Engineer: The target is the probable transcription termination protein NusA from Archaea, possibly a single domain of it.

Target sequence: MATATYDTEMIRTLSMFESLTDVEARDCMMKEDEAYFIVPEGKAGMAIGKGGKVVKKVQNQLGKNVKIFEYKDNLGAFVNNLVSVDIRSLDIQDTEDGKTVEINVSNDNKGQLVGRDGENIDSIRDILKRTHNVNEVTVK

Starting minibinder: MKKMSKKAKKVEEIKEAVEKVLLDLINKLQEEAIKNGNNEILRKAIKILRKIFVAVLDAFDELIEELSQ

This is the structural model for those sequences.
Amino acid sequence: MATATYDTEMIRTLSMFESLTDVEARDCMMKEDEAYFIVPEGKAGMAIGKGGKVVKKVQNQLGKNVKIFEYKDNLGAFVNNLVSVDIRSLDIQDTEDGKTVEINVSNDNKGQLVGRDGENIDSIRDILKRTHNVNEVTVK
Amino acid sequence: MKKMSKKAKKVEEIKEAVEKVLLDLINKLQEEAIKNGNNEILRKAIKILRKIFVAVLDAFDELIEELSQ
Repeated sequence: MATATYDTEMIRTLSMFESLTDVEARDCMMKEDEAYFIVPEGKAGMAIGKGGKVVKKVQNQLGKNVKIFEYKDNLGAFVNNLVSVDIRSLDIQDTEDGKTVEINVSNDNKGQLVGRDGENIDSIRDILKRTHNVNEVTVK
Repeated sequence: MKKMSKKAKKVEEIKEAVEKVLLDLINKLQEEAIKNGNNEILRKAIKILRKIFVAVLDAFDELIEELSQ
């Protein structure tokens, strides 16, 4: 069962990010070689800092590459922001309890979007649940 | 490596119980915030609770360290 819940590591990571950058991240996802941080719209520059000096502090602390994404209130724009592959089409539907998102990509891009053992798409699911109350994300 | 005292182990058990309660509270508020969209008050409450969570766990870790000599 997919849940969009905080755990202790996530909370400590968000606290560390704010301490180093003075930007309150809305969310983070820790991957094997990368960490994603979702920051308020307009705050990515502050989190990165001149010449990447500020975000390098976060990278050094985590031992991982860091990517900064700005939150977007428009769900479609935010999905396009989060997904690194070309999207053929995006279908967003309202449900009684939230939203569903269907991401249509080429067969060549499905593997990259889903990631090893579904790690990447599961990260996207967790983020979208917390940011836009998306209960289901499917890839076609 | 210092031997963990009986008191330090007890405090660690209390820390784990407190951690679980605070996480449950934070996550319940997160669910309400998600259902209510970008509710500003709920988001602020969650931010405050996350800061309290870290501070509380750090305080327990310091106490456990002191009790372990």

Analyst: Every structure and binding outcome here is a computer prediction, not a measurement.

Engineer: The first trial pairs N27S with I34M in the binder's first helix. N27 rests against target T5 and Y6 and hydrogen-bonds to the Y6 backbone, while I34 meets target K129, R130 and N133. Is this variant a poorer binder?

Analyst: Yes, it is predicted to be poorer, so the starting design remains the current lead. S27 only grazes T5 and Y6, and M34 settles against R130 and T131. Binder Q30 gains a hydrogen bond to Y6, but binder R50 loses its hold there. Serine may be too short, though either swap could be responsible.

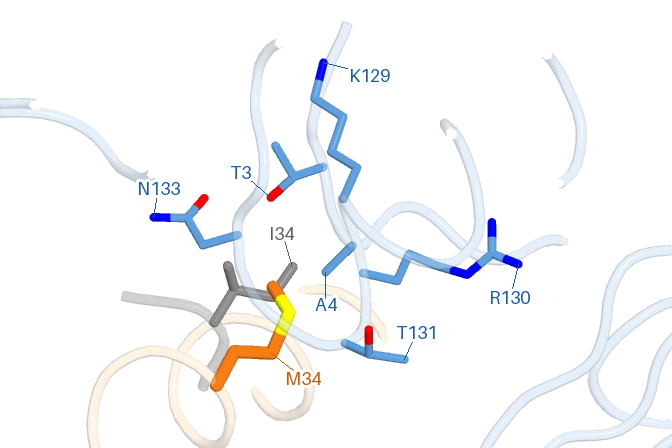
I34M near target K129, R130, T131 and N133, with the old side chain gray, the new one orange and the target blue. Here and below, any dashes link polar atoms that lie close in one sampled model; the description keeps to bonds found in a majority of the models.

Engineer: Next come N27Q and Q30W. Binder Q30, like N27, lies against target Y6. Would this variant be preferred?

Analyst: No, the current lead is expected to bind better. Q27 hydrogen-bonds to the target backbone at A4 and Y6, and W30 spreads across A4, T5, Y6, M10, D27 and R130. That broader contact doesn't explain the decline, and neither swap can be singled out.

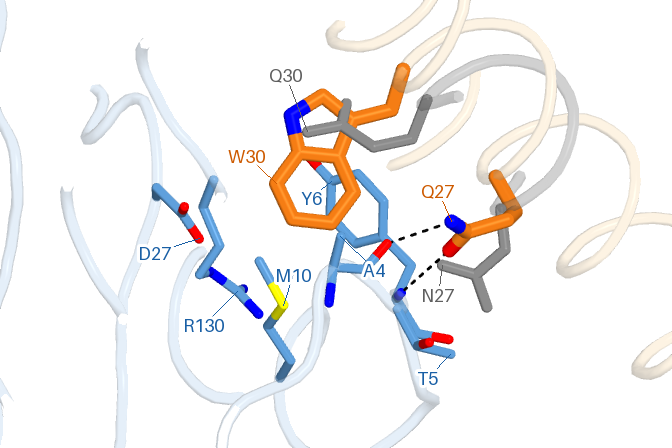
Q30W and N27Q with target A4, T5, Y6, M10, D27 and R130.

Engineer: In the binder's second helix, K47L replaces a lysine that forms a salt bridge with target E24. Is it going to bind worse?

Analyst: No, better in the model, and it becomes the current lead. L47 just brushes target E24 and A25, while binder R50 gains a hydrogen bond to the backbone of target R26. An exposed salt bridge often contributes little, and leucine may support the helix and let R50 settle.

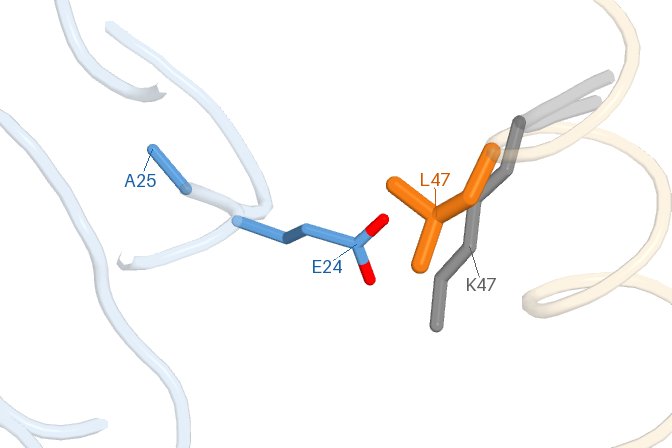
K47L beside target E24 and A25.

Engineer: Now R43I with L57M. Binder R43 sits against target R26, and L57 lightly touches target T8 and R12. Any binding penalty?

Analyst: None; the prediction is a bonus, so both swaps join K47L in the current lead. I43 has little contact with R26, M57 skims R12, and binder E40 gains a salt bridge to R26. Removing repulsion between arginines is a plausible reason, but the methionine's share can't be separated.

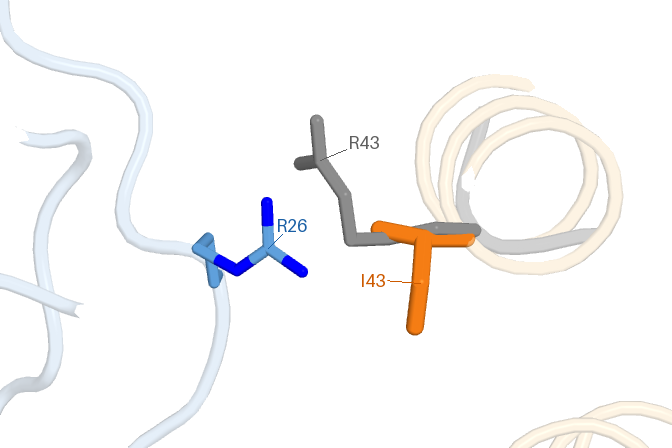
R43I beside target R26.

Engineer: Take I34L with I43M. Binder I34 now contacts target R130 and N133, and I43 grazes target R26. Is that bad news for binding?

Analyst: Neither good nor bad, by prediction, so the current lead stays. L34 shifts to H132 and N133, and M43 lies more fully against R26. Both positions remain nonpolar, which may be why little changes.

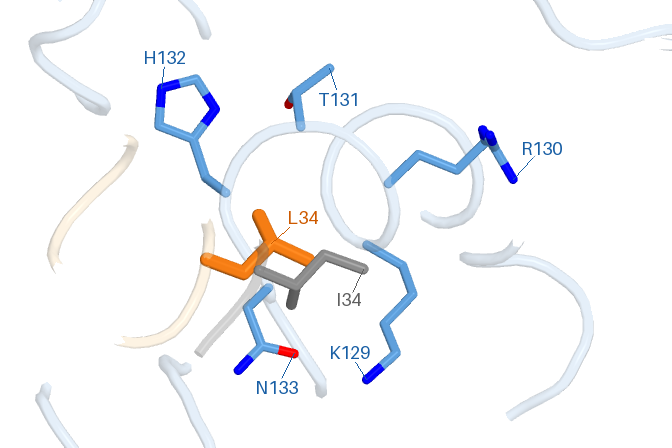
I34L among target K129, R130, T131, H132 and N133.

Engineer: Q30H alone changes the binder glutamine resting on target Y6. Is it enhancing, neutral or detrimental?

Analyst: Neutral for computed affinity, and it isn't kept. H30 also rests on Y6, while binder I34 trades target R130 for T131. Histidine seems to do the same job as glutamine.

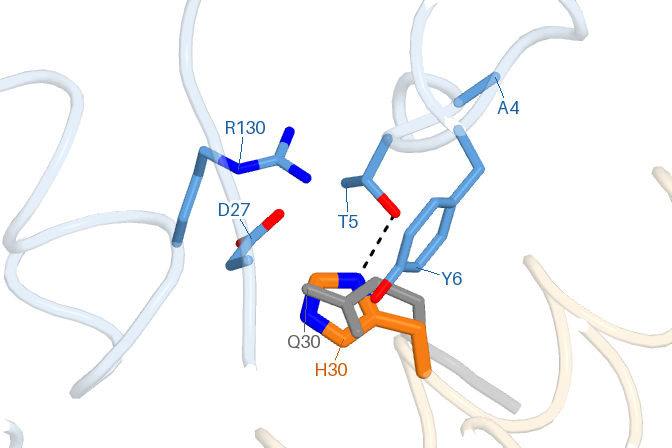
Q30H with target A4, T5, Y6, D27 and R130.

Engineer: Suppose Q30H comes with I43M, altering the binder's contacts with target Y6 and R26 together. Is that a poorer binder?

Analyst: No, it is modelled as equivalent, leaving the current lead in place. H30 adds a hydrogen bond to the backbone of target A4, and M43 leans on R26. However, binder R50 loses its hydrogen bond to Y6, and I34 leaves target R130. The gains and losses may cancel.

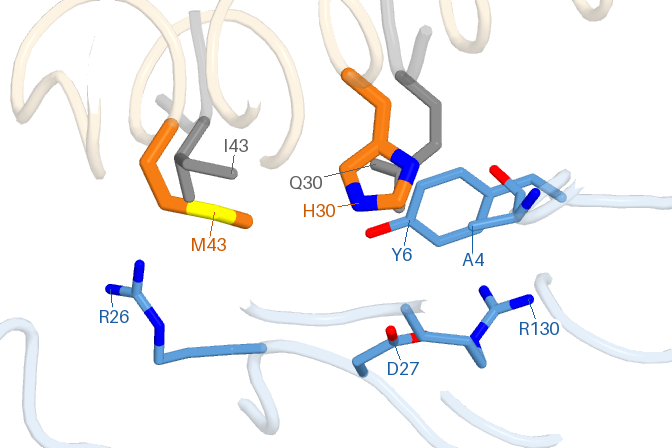
Q30H and I43M with target A4, Y6, R26, D27 and R130.

Engineer: L47E puts glutamate where the binder's leucine now nestles against target E24. Would that be preferred?

Analyst: No, the current lead is predicted to bind far better. E47 brings its negative charge close to E24. Binder R50 forms a salt bridge with E24 and loses its bond to the target R26 backbone, and binder E40's bridge to R26 also goes. Repulsion probably unsettles this whole patch.

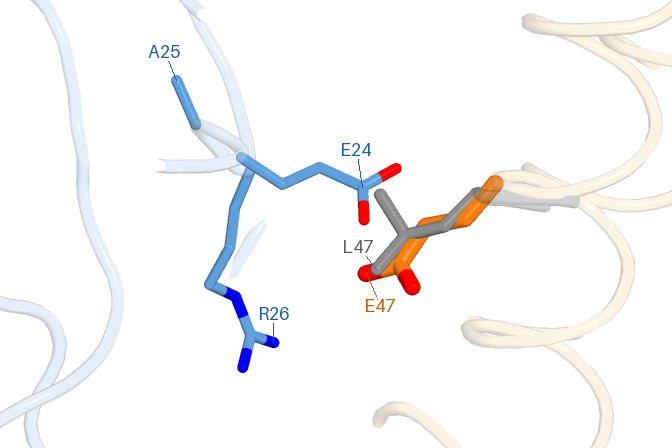
L47E near target E24, A25 and R26.

Engineer: Then E19D with L47S. Binder E19 hydrogen-bonds to target T8, and L47 contacts target E24. Is this going to bind worse?

Analyst: Yes, far worse in the model, and both are dropped. D19 keeps the T8 bond and S47 makes one to E24. But binder R50 loses its hydrogen bonds to target Y6 and the R26 backbone, and E40 loses its salt bridge. This fits leucine at 47 supporting its neighbours better than polar residues do, although E19D may contribute.

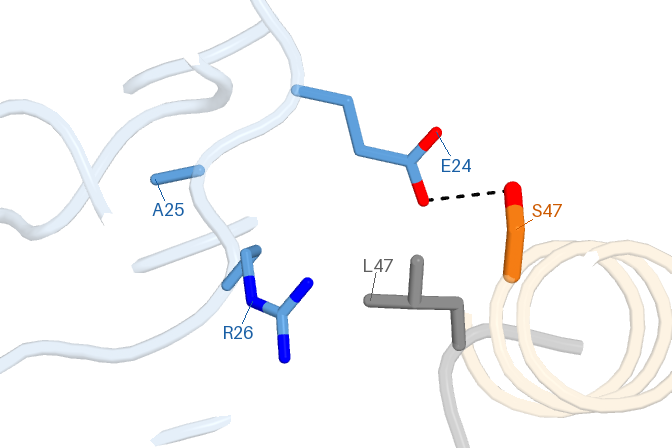
L47S near target E24, A25 and R26.

Engineer: What about L23Y with R50Y? Binder L23 touches target D7. R50 lies along target Y6, I11 and L14, hydrogen-bonding to Y6 and the backbone of A25 and R26. Any penalty?

Analyst: Yes, a large predicted penalty, so neither is kept. The model can't place this variant reliably, so there are no new contacts to interpret. Tyrosine may be unable to replace arginine's bonding, or a ring may crowd either site.

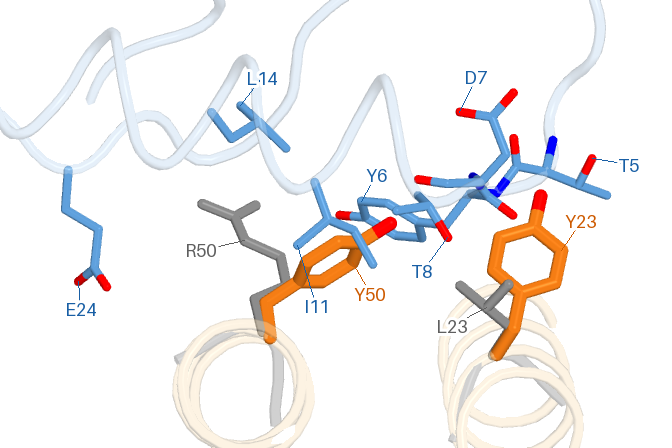
R50Y and L23Y overlaid on the current lead's pose, near target Y6, D7, I11, L14 and E24.

Engineer: F53W enlarges the binder ring that sits on target T8 and I11. Is that bad news?

Analyst: Yes, it is bad news for predicted binding, and phenylalanine stays. W53 keeps those contacts and reaches target R12, but binder R50 comes away from I11. The larger ring probably disturbs a close fit.

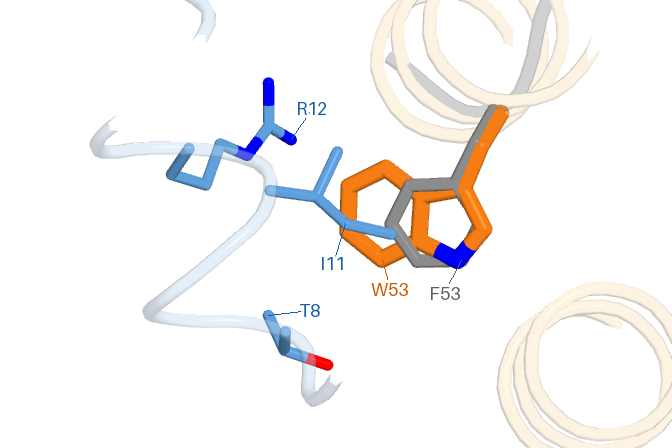
F53W against target T8, I11 and R12.

Engineer: Now Q30H with I41E. Binder Q30 touches target Y6, while I41 has no lasting contact with the target. How would you classify the effect?

Analyst: Neutral in the prediction, so the current lead stands. H30 stays on Y6 and hydrogen-bonds to the target backbone at A4 and R130, with no evident net benefit. E41 also makes no lasting contact, which may be why its charge is tolerated.

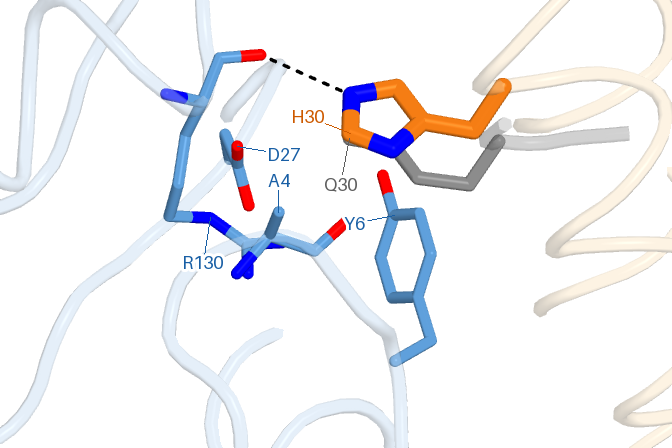
Q30H with target A4, Y6, D27 and R130.

Engineer: R50M replaces the binder arginine that covers target Y6, I11 and L14 and bonds to Y6, A25 and R26. Is the variant a poorer binder?

Analyst: Yes, it is expected to be poorer, so arginine stays. M50 still covers Y6, I11 and L14, but the hydrogen bonds vanish, and binder I46 loses contact with Y6. The site appears to need arginine's polar tip as well as its long nonpolar stem.

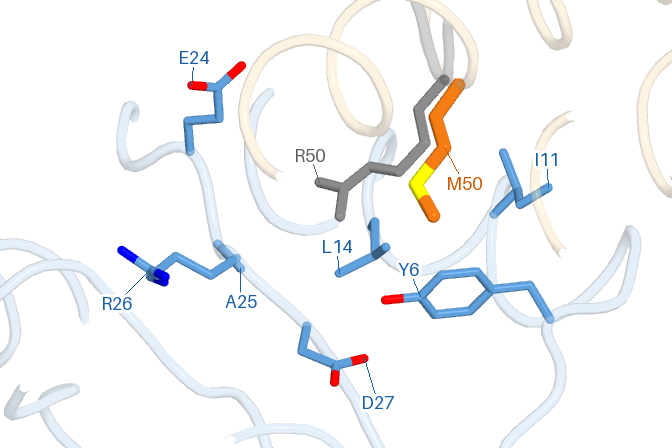
R50M with target Y6, I11, L14, A25 and R26.

Engineer: F53Y adds a hydroxyl to the binder ring on target T8 and I11. Would it be preferred?

Analyst: No, the model favors the current lead. Y53 keeps I11 and hydrogen-bonds to T8, while binder N27 loses contact with target T5. As with tryptophan, a bigger side chain seems to fit less well, and the new bond may not repay taking a hydroxyl out of water.

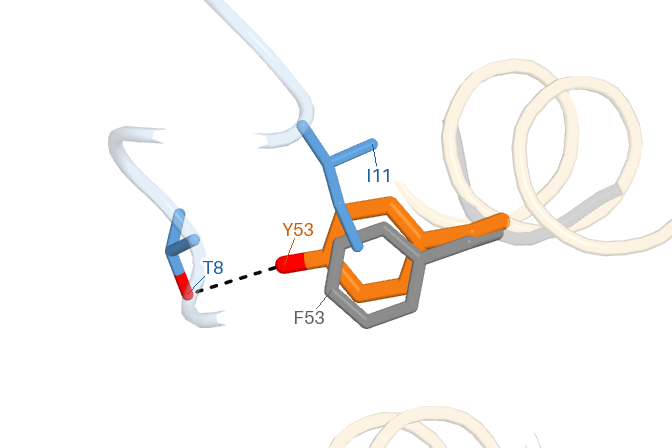
F53Y beside target T8 and I11.

Engineer: L67A trims a leucine near the binder's C-terminus that has no consistent target contact. Is it going to bind worse?

Analyst: No, predicted binding is about equal, and the swap isn't adopted. A67 doesn't engage the target either, which probably explains the indifference.

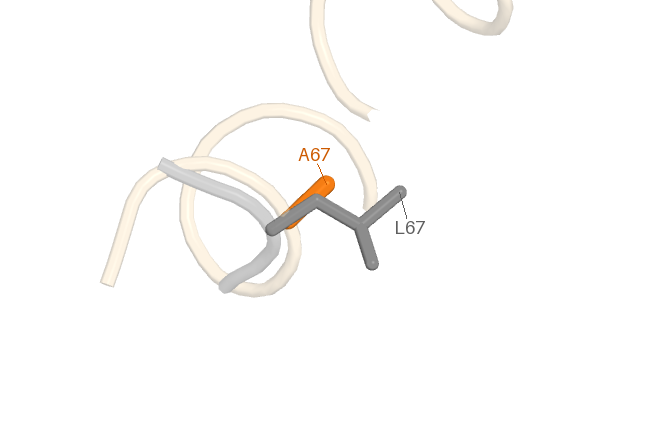
L67A, with no target residue close enough to be drawn.

Engineer: And I34L by itself, where the binder's isoleucine meets target R130 and N133? Any penalty?

Analyst: None is predicted, and no bonus either, so isoleucine stays. L34 lightly skims the target from K129 through N133, suggesting this patch accepts either shape.

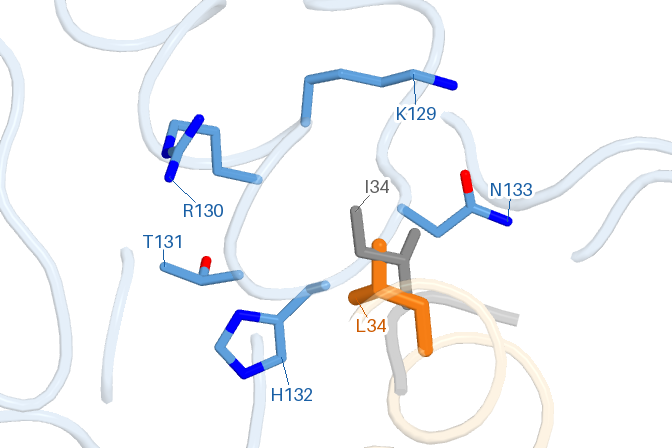
I34L alongside target K129, R130, T131, H132 and N133.

Engineer: Which design comes out best overall?

Analyst: The one carrying R43I, K47L and L57M. It is predicted to bind far better than the start, with a confidently modelled interface.

Final sequence: MKKMSKKAKKVEEIKEAVEKVLLDLINKLQEEAIKNGNNEILIKAILILRKIFVAVMDAFDELIEELSQ

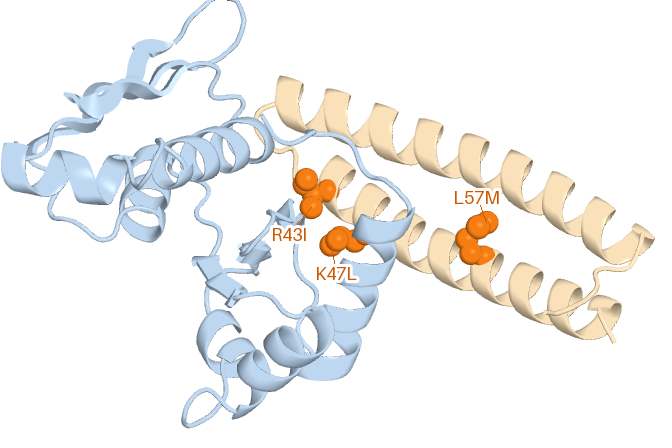
The whole final complex, with the target pale blue, the binder pale orange and side chains that differ from the start as orange spheres.

Engineer: So what does this target want from a binder?

Analyst: The predictions favor arginine at binder position 50, spanning target Y6, I11 and L14 while bonding to the A25 and R26 backbone, and phenylalanine at 53 on target T8 and I11. Binder I26, N27, Q30 and I46 surround target Y6, with histidine also acceptable at 30. Position 34 takes isoleucine or leucine.

Beside target E24, they favor leucine at binder 47 over lysine, and strongly over glutamate. Near target R26, they favor isoleucine or methionine at 43, with binder E40 supplying the opposite charge, though the gain at 43 came together with L57M. Binder K51 pairs with target E18 and E24, and D58 and D61 with target R12, but no trial tests those positions.

The predictions argue against like charges facing E24 or R26, larger rings at binder 53, and removing R50's polar tip. Extra contacts alone don't ensure better predicted binding.